Client: This site mixes exposed leucine, methionine and tyrosine side chains with charged and hydroxyl-bearing ones, mostly on loops. How does a binder cover the greasy parts while satisfying the polar groups beside them? The target is a hydrogenase maturation protease from Eubacteriales.

Its sequence is: MKELIVIGIGNRLMMDDGIGVRVVEELKSKNTKADILYVVGETDVYYCLNQIEDALMVIIIDAVYLKKEPGSISIIPFDRASENYINPMSVHDCNLLGEMRGKNIKGVLIGIEPYEINYSTSLSEVLESRYIRISEDIGDIIEDFTKNKRASQD

The starting minibinder, 91 residues long, is: GRLARQKAEVIKIHDILIGVRKLAKLSPELRKKIRDALDVMVEFVELVEKGDPADDARKEELYQEILKRYAALKEENPAVMKAQEEKAARQ

Predicted starting complex, target first:
């Protein structure tokens, strides 16, 4: 059983829609903590569901259109992420959150605001220029979740 | 040119397989075959976008592998693949 699973969601061929996958691939390659499993989920909902079956906590990293500044990061608990005020990206039809609701899985969606969605394996120039900050901020968020989990176990 | 045409073709195949993968009733074996094929397609498109002539042999190898995997998927799963190809053509 993994205590924390971090899943990157997105389409690798659709520019900024791939940001969640790219962040998770990077964090996975750097990971030294045995309690965290990084999953490159792309848009494969049933693969992702299989990976999180026994997880204590799940973090989903995905591009989310909230009409904020490109590269902005939003942390949204799962129970609020499926409501009407959260508007999932229309470019990929990955309804992982919808499939998870009946399973009582705890966690958050980390949404990254895209600049452009178009055919490319690269991010937009805007998100590319901001990528290091985005990646570091998400790493810090994940670290905070591991610290809070350890404190609550006392 | 040839690589641009091949890239466009591979992107279309990729989109078709993404559409097939969204179906809830796929066997684990079919899902794995689709995932493996999608990974080959991503590598091909990345190398084409990089544009390094040193990769030309690898690009051709990947392109032929994509065609082979797609043909096998269609032969093994004719109804679902035909339906998704028709849906994609209407878009």
């Amino acid at each position: 059983m993994k205590e924390l699973i971090v899943i990157g969601i997105g389409n690798r061929l659709m520019m900024d829609d791939g940001i969640g996958v790219r962040v998770v691939e990077e964090l996975k390659s750097k990971n030294t903590k045995a309690d965290i499993l990084y999953v490159v989920g792309e848009t494969d909902v049933y693969y992702c569901l299989n990976q999180i079956e026994d997880a204590l906590m799940v973090i989903i990293i995905d591009a989310v259109y909230l009409k904020k500044e490109p590269g902005s990061i939003s942390i949204i608990p799962f129970d609020r992420a499926s409501e009407n005020y959260i508007n999932p990206m229309s470019v990929h039809d990955c309804n992982l959150l919808g499939e998870m609701r009946g399973k009582n899985i705890k966690g958050v969606l980390i949404g990254i605001e895209p600049y452009e969605i178009n055919y490319s394996t690269s991010l937009s120039e805007v998100l590319e220029s901001r990528y290091i900050r985005i990646s570091e901020d998400i790493g810090d968020i994940i670290e905070d979740f591991t610290k809070n989990k350890r404190a609550s176990q006392d | 040119g040839r690589l641009a045409r091949q890239k466009a073709e591979v992107i279309k195949i990729h989109d078709i397989l993404i559409g097939v993968r969204k179906l809830a009733k796929l066997s684990p074996e079919l899902r794995k075959k689709i995932r493996d094929a999608l990974d080959v397609m991503v590598e091909f498109v990345e190398l084409v976008e990089k544009g390094d002539p040193a990769d030309d042999a690898r690009k051709e190898e990947l392109y032929q592998e994509i065609l082979k995997r797609y043909a096998a998927l269609k032969e093994e799963n004719p109804a679902v693949m035909k339906a998704q190809e028709e849906k994609a053509a209407r878009q």

Consultant: Every structure and binding outcome we discuss is a computational prediction, with nothing measured. The binder presents two helices. Helix 1 reaches target Y119, L13, T43, D44 and D93. Helix 2 runs from target Y46 and Y47, past R12 and L13, to S120 and T121. Each design mutates the best binder so far, which we call the parent.

Client: How would D39N, in helix 2, change engagement with the target?

Consultant: Predicted engagement is about the same. The aspartate sits near target E42, a like charge, while asparagine only grazes E42 and R12. Removing an apparent repulsion brings no clear benefit, so the starting design remains the parent.

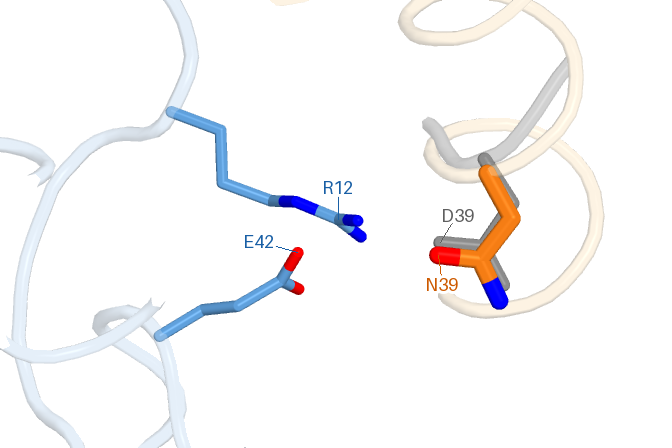
D39N beside target R12 and E42, with the old side chain gray, the new one orange and target residues blue. In every panel, a dashed line is a polar contact in that particular model; the description keeps to bonds found in a majority of the models.

Client: In which direction does I11Q, in helix 1, push binding?

Consultant: Predicted binding stays roughly put. Glutamine rests against target Y119 as isoleucine does, and adds a backbone hydrogen bond with it. Elsewhere, contacts both come and go: binder K7 reaches Y119, for instance, while binder K22 leaves target D93. The mutation is not kept.

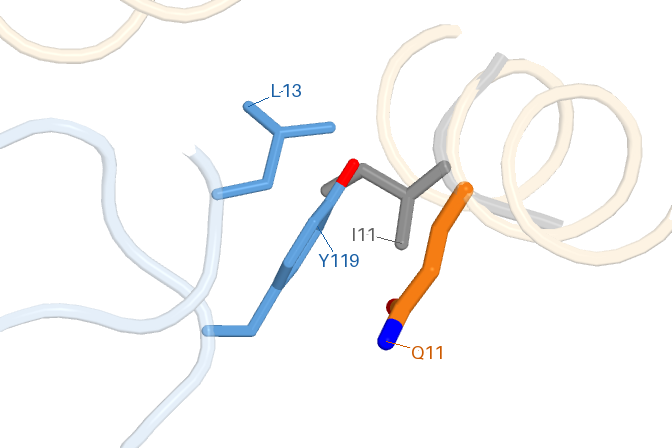
I11Q with target L13 and Y119.

Client: Is binding preserved, improved or reduced following I11F?

Consultant: Greatly improved, in the prediction. Isoleucine touches only target Y119, whereas phenylalanine spans Y119 and L13. Binder H14 also gains a hydrogen bond to target N11 and contact with M14, although binder R21 loses its salt bridge to target D44. The larger ring probably fills the hydrophobic space between two target loops. This design becomes the parent.

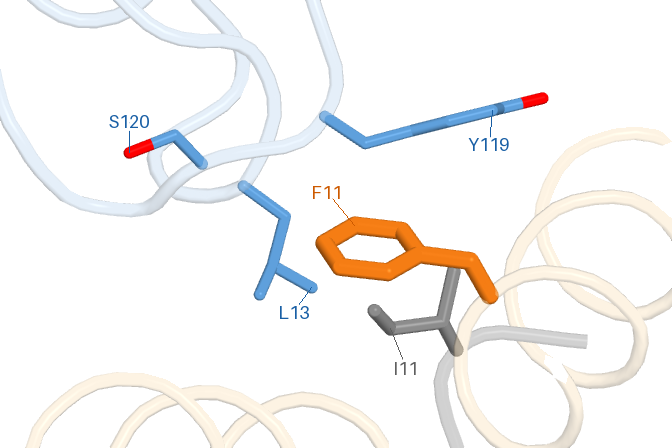
I11F with target L13, Y119 and S120.

Client: How does M41Y, in helix 2, look for binding?

Consultant: Very poor; modelled binding deteriorates sharply. The parent's methionine lies against target L13, but tyrosine finds no lasting target contact, and binder H14 loses target M14. A rigid ring may not fit where a flexible chain does. M41 stays.

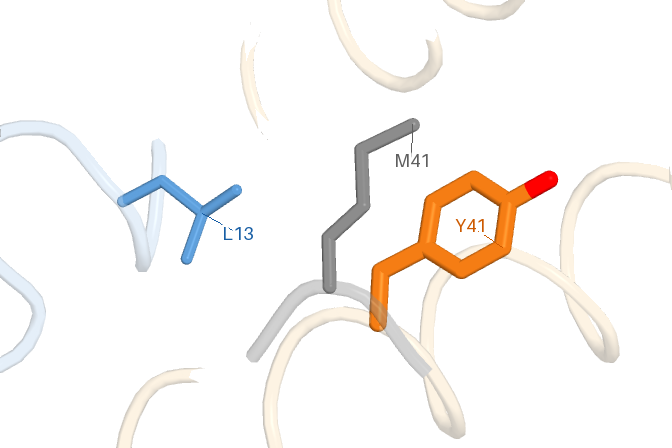
M41Y beside target L13.

Client: How would F11V change engagement?

Consultant: It is predicted to weaken engagement greatly. Valine keeps target Y119 but misses L13. Binder H14 loses target N11 and M14, and the parent's salt bridge from binder K22 to target D93 goes too. Being hydrophobic seems insufficient here without reach, so F11 is retained.

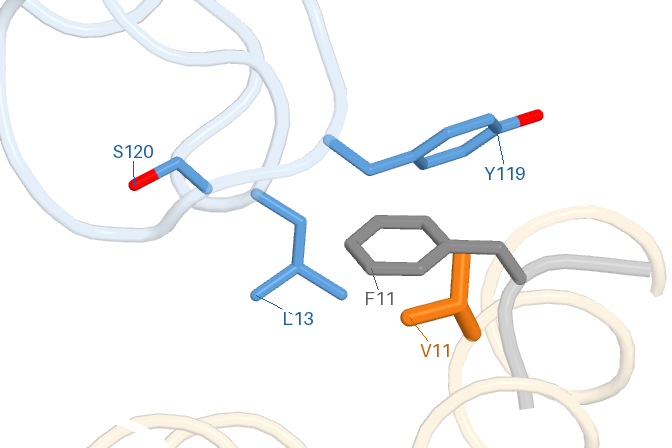
F11V with target L13, Y119 and S120.

Client: Which way does E46L, in helix 2, push binding?

Consultant: Downward, by prediction. Both glutamate and leucine touch target T121, and the contact lost is elsewhere, the salt bridge between binder K22 and target D93. The local contacts don't explain the decline. The parent keeps E46.

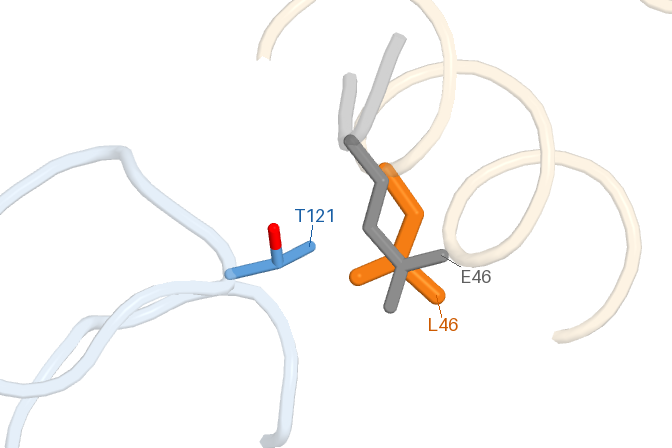
E46L next to target T121.

Client: Is binding preserved, improved or reduced after K22S, in helix 1?

Consultant: Computed binding is reduced. Lysine lies along target D93 and pairs with its charge, while serine merely brushes target Y46. The salt bridge plausibly helps in this particular parent, and K22 stays.

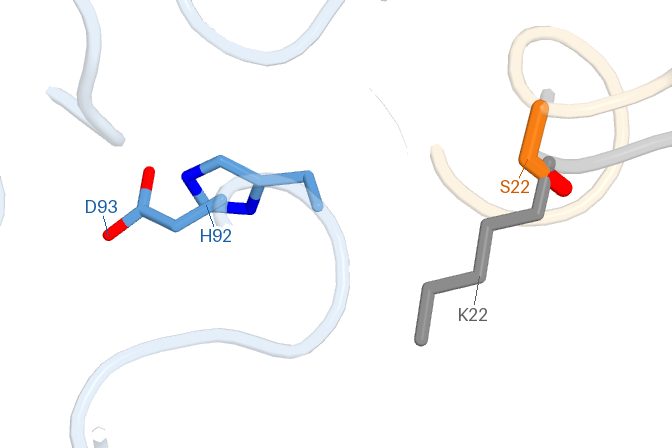
K22S with target H92 and D93.

Client: How does D15V, also in helix 1, look?

Consultant: Poor; binding is expected to deteriorate. Aspartate sits against target Y119 and hydrogen-bonds to it. Valine's side chain cannot make that bond and holds no steady contact, and binder H14 loses target M14. Y119 appears to favor a polar partner as well as a hydrophobic one, so D15 remains.

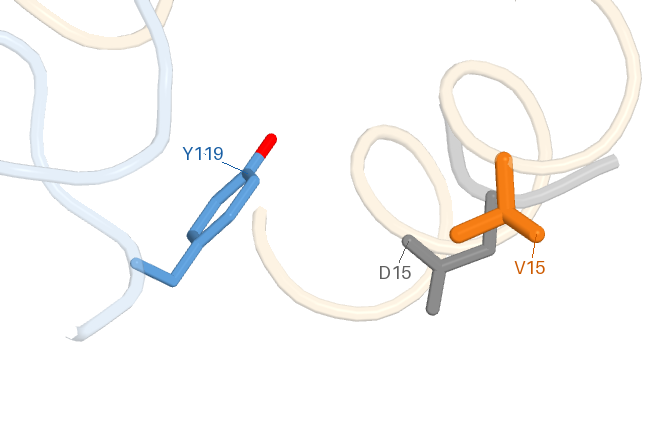
D15V beside target Y119.

Client: How would L23N and L30F together change engagement?

Consultant: They strengthen predicted engagement. Binder position 23 is in the loop after helix 1 and position 30 is in helix 2, and neither has a stable target contact before or after. The contacts offer no explanation, and neither mutation can be credited alone. Both pass into the new parent.

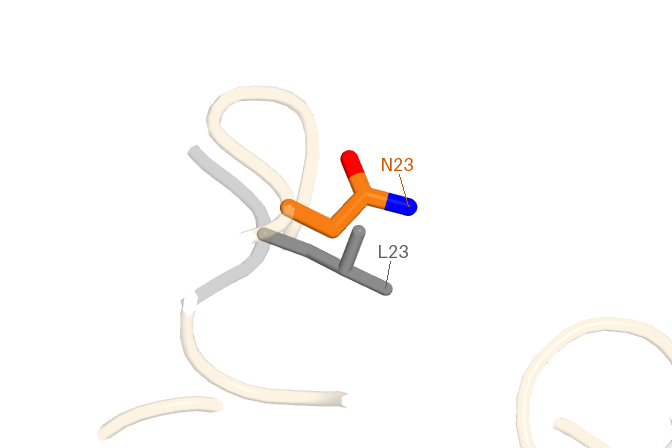
L23N, with no target residue near enough to be drawn.

Client: In which direction does E49H, in helix 2, push binding?

Consultant: Steeply downward, in the model. Glutamate hydrogen-bonds to target S120 and T121, including the T121 backbone, while histidine makes no persistent contact. Target R12 also switches its salt bridge from binder E46 to binder D39. A carboxylate can accept bonds from hydroxyls and backbone amides at once, which likely suits this loop. E49 stays.

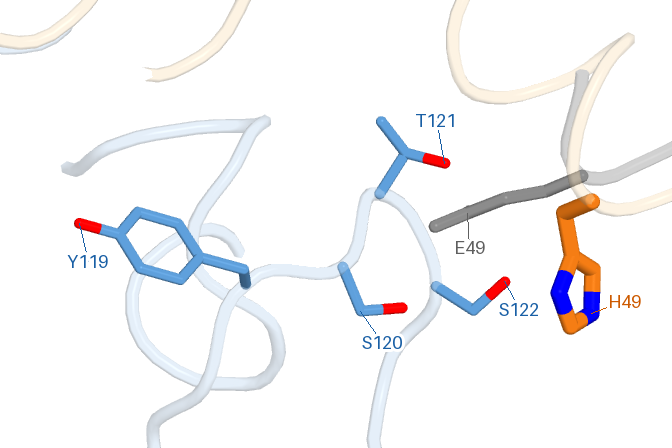
E49H with target Y119, S120, T121 and S122.

Client: Is binding preserved, improved or reduced following F11L with K74V?

Consultant: Reduced, the prediction says. Leucine retains target Y119 but not L13, and binder H14 again loses target N11 and M14, though binder R35 gains a salt bridge to target D44. Binder position 74, in helix 3, has no steady target contact either way. The losses resemble those with valine at 11, but the two mutations' effects can't be separated. Neither is kept.

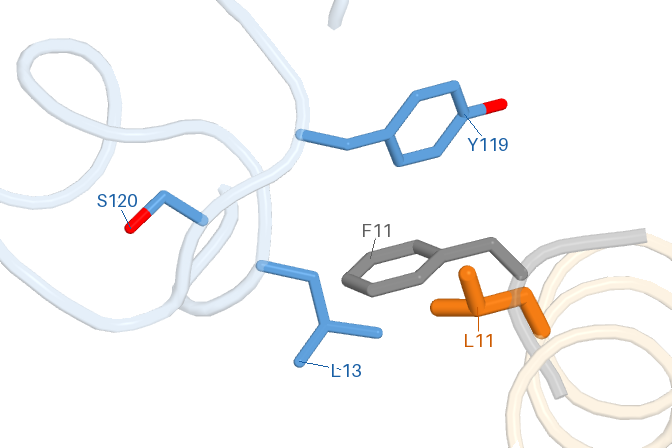
F11L with target L13, Y119 and S120.

Client: How does R21Q, in helix 1, look for binding?

Consultant: Promising: predicted binding improves. Glutamine keeps arginine's hydrogen bond to target T43 and its contact with T43 and D44. Binder I18 now meets T43, and binder R31 and R35 settle against D44, although R35 gives up a hydrogen bond to the backbone of target V40. A shorter, neutral side chain may leave its neighbors more room to approach. This is the new parent.

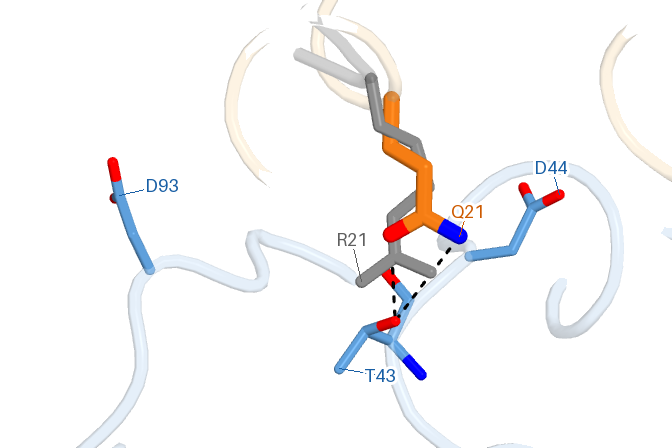
R21Q with target T43, D44 and D93.

Client: How would H14A, in helix 1, change engagement?

Consultant: Modelled engagement hardly changes. Histidine hydrogen-bonds to target N11 and touches L13 and M14. Alanine only skims L13, and binder M41 loses its contact there too. The histidine's contacts therefore seem dispensable in this parent, even though they come and go with F11 in earlier designs. With no gain, H14 stays.

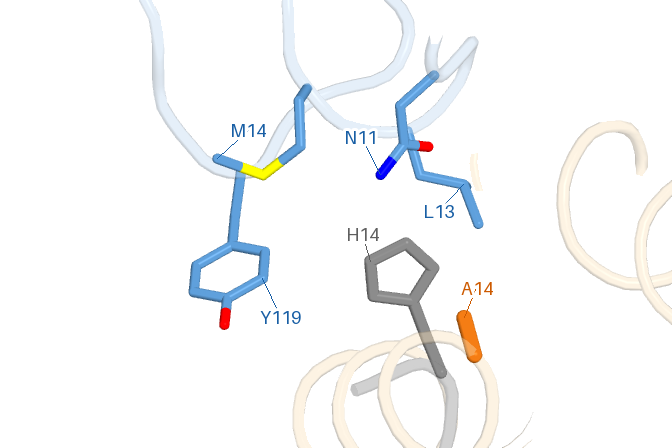
H14A with target N11, L13, M14 and Y119.

Client: Where does H14A combined with K22S push binding?

Consultant: Nowhere much, by prediction. Alanine sheds the same contacts as before, serine gives up the salt bridge to target D93, and binder R31 no longer rests against target D44. K22S alone lowers predicted binding in an earlier parent, so its cost apparently depends on the surrounding sequence, in a way the contacts don't reveal. The parent is unchanged.

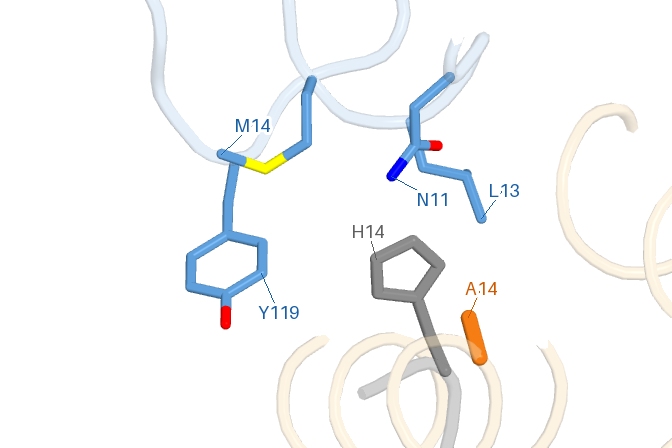
H14A, from the pair with K22S, beside target N11, L13, M14 and Y119.

Client: Is binding preserved, improved or reduced following A24L, in the binder's loop?

Consultant: It is expected to be roughly preserved. Alanine and leucine both lean on target Y46, while farther off binder E46 loses its salt bridge to target R12. The extra bulk finds no new partner, and A24 stays.

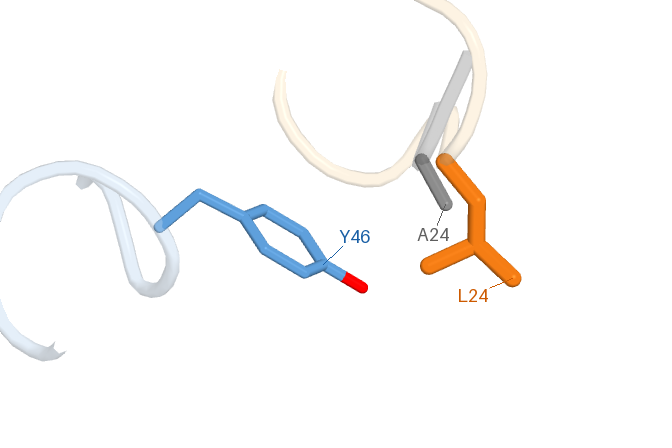
A24L next to target Y46.

Client: How do I16L and D39H look together?

Consultant: Unremarkable, with computed binding about level. Binder position 16, in helix 1, has no lasting target contact in either form. Histidine at 39 replaces the like-charge pairing with a hydrogen bond and close contact to target E42, while binder R31 stops resting against target D44. As with D39N, tidier local chemistry yields no evident gain, and neither mutation is kept.

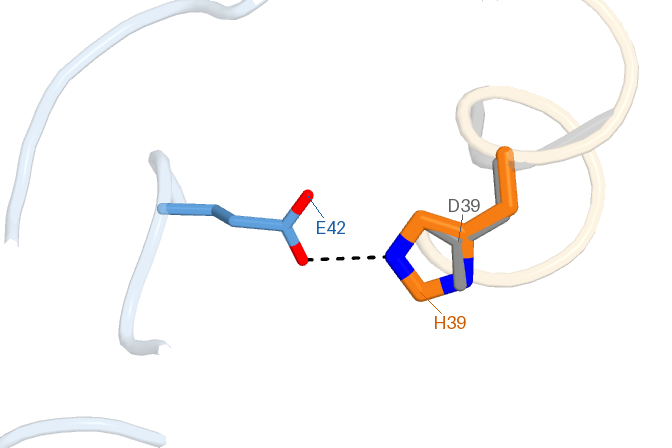
D39H beside target E42.

Client: How would Q6R with H14A change engagement?

Consultant: Predicted engagement stays much the same. Neither glutamine nor arginine at binder position 6, in helix 1, holds on to the target. Alanine at 14 again gives up target N11 and M14 and just grazes L13, which binder M41 also leaves. The parent stands.

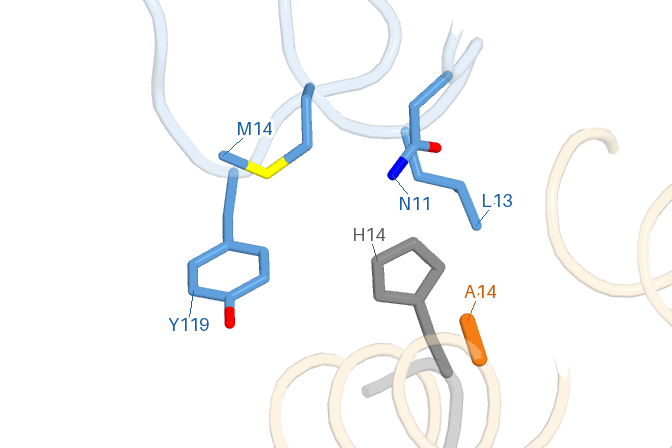
H14A, from the pair with Q6R, beside target N11, L13, M14 and Y119.

Client: Which design comes out best overall?

Consultant: The one carrying I11F, R21Q, L23N and L30F. Its predicted binding is far better than the starting design's, and its interface is modelled with confidence.

Its sequence is: GRLARQKAEVFKIHDILIGVQKNAKLSPEFRKKIRDALDVMVEFVELVEKGDPADDARKEELYQEILKRYAALKEENPAVMKAQEEKAARQ

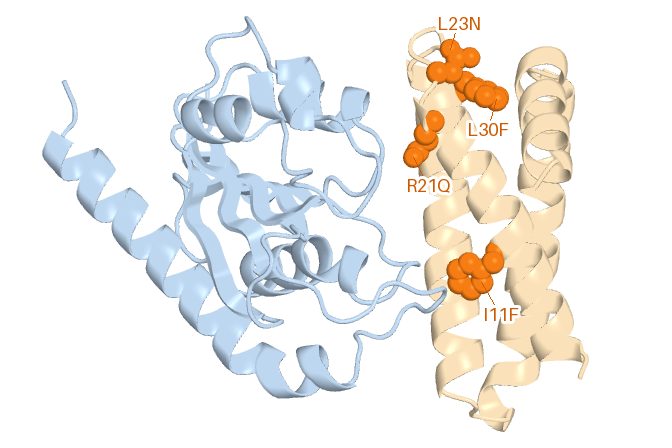
The whole final complex, with the target pale blue, the binder pale orange and side chains that differ from the start as orange spheres.

Client: So what does this target want from a binder?

Consultant: The predictions favor hydrophobic cover for target L13, with well-matched polar groups around it. The strongest preferences on the binder are for phenylalanine at 11, spanning target L13 and Y119, flexible methionine at 41, and glutamate at 49, bonding to target S120, T121 and S122. Binder V42 and V45 also cover L13, though no design varies them.

They also favor aspartate at binder position 15 for target Y119, glutamate at 46 near target R12 and T121, and glutamine over arginine at 21 for target T43, with binder R31 and R35 pairing with target D44. Binder K22, facing target D93, helps in at least one setting, and binder N23 and F30 are favored as a pair for unclear reasons. Binder positions 14, 24 and 39 tolerate the replacements tried.

The predictions argue against shrinking the binder's side chain at 11, placing tyrosine at 41 or histidine at 49, and trading the acids at 15 and 46 for hydrophobic side chains.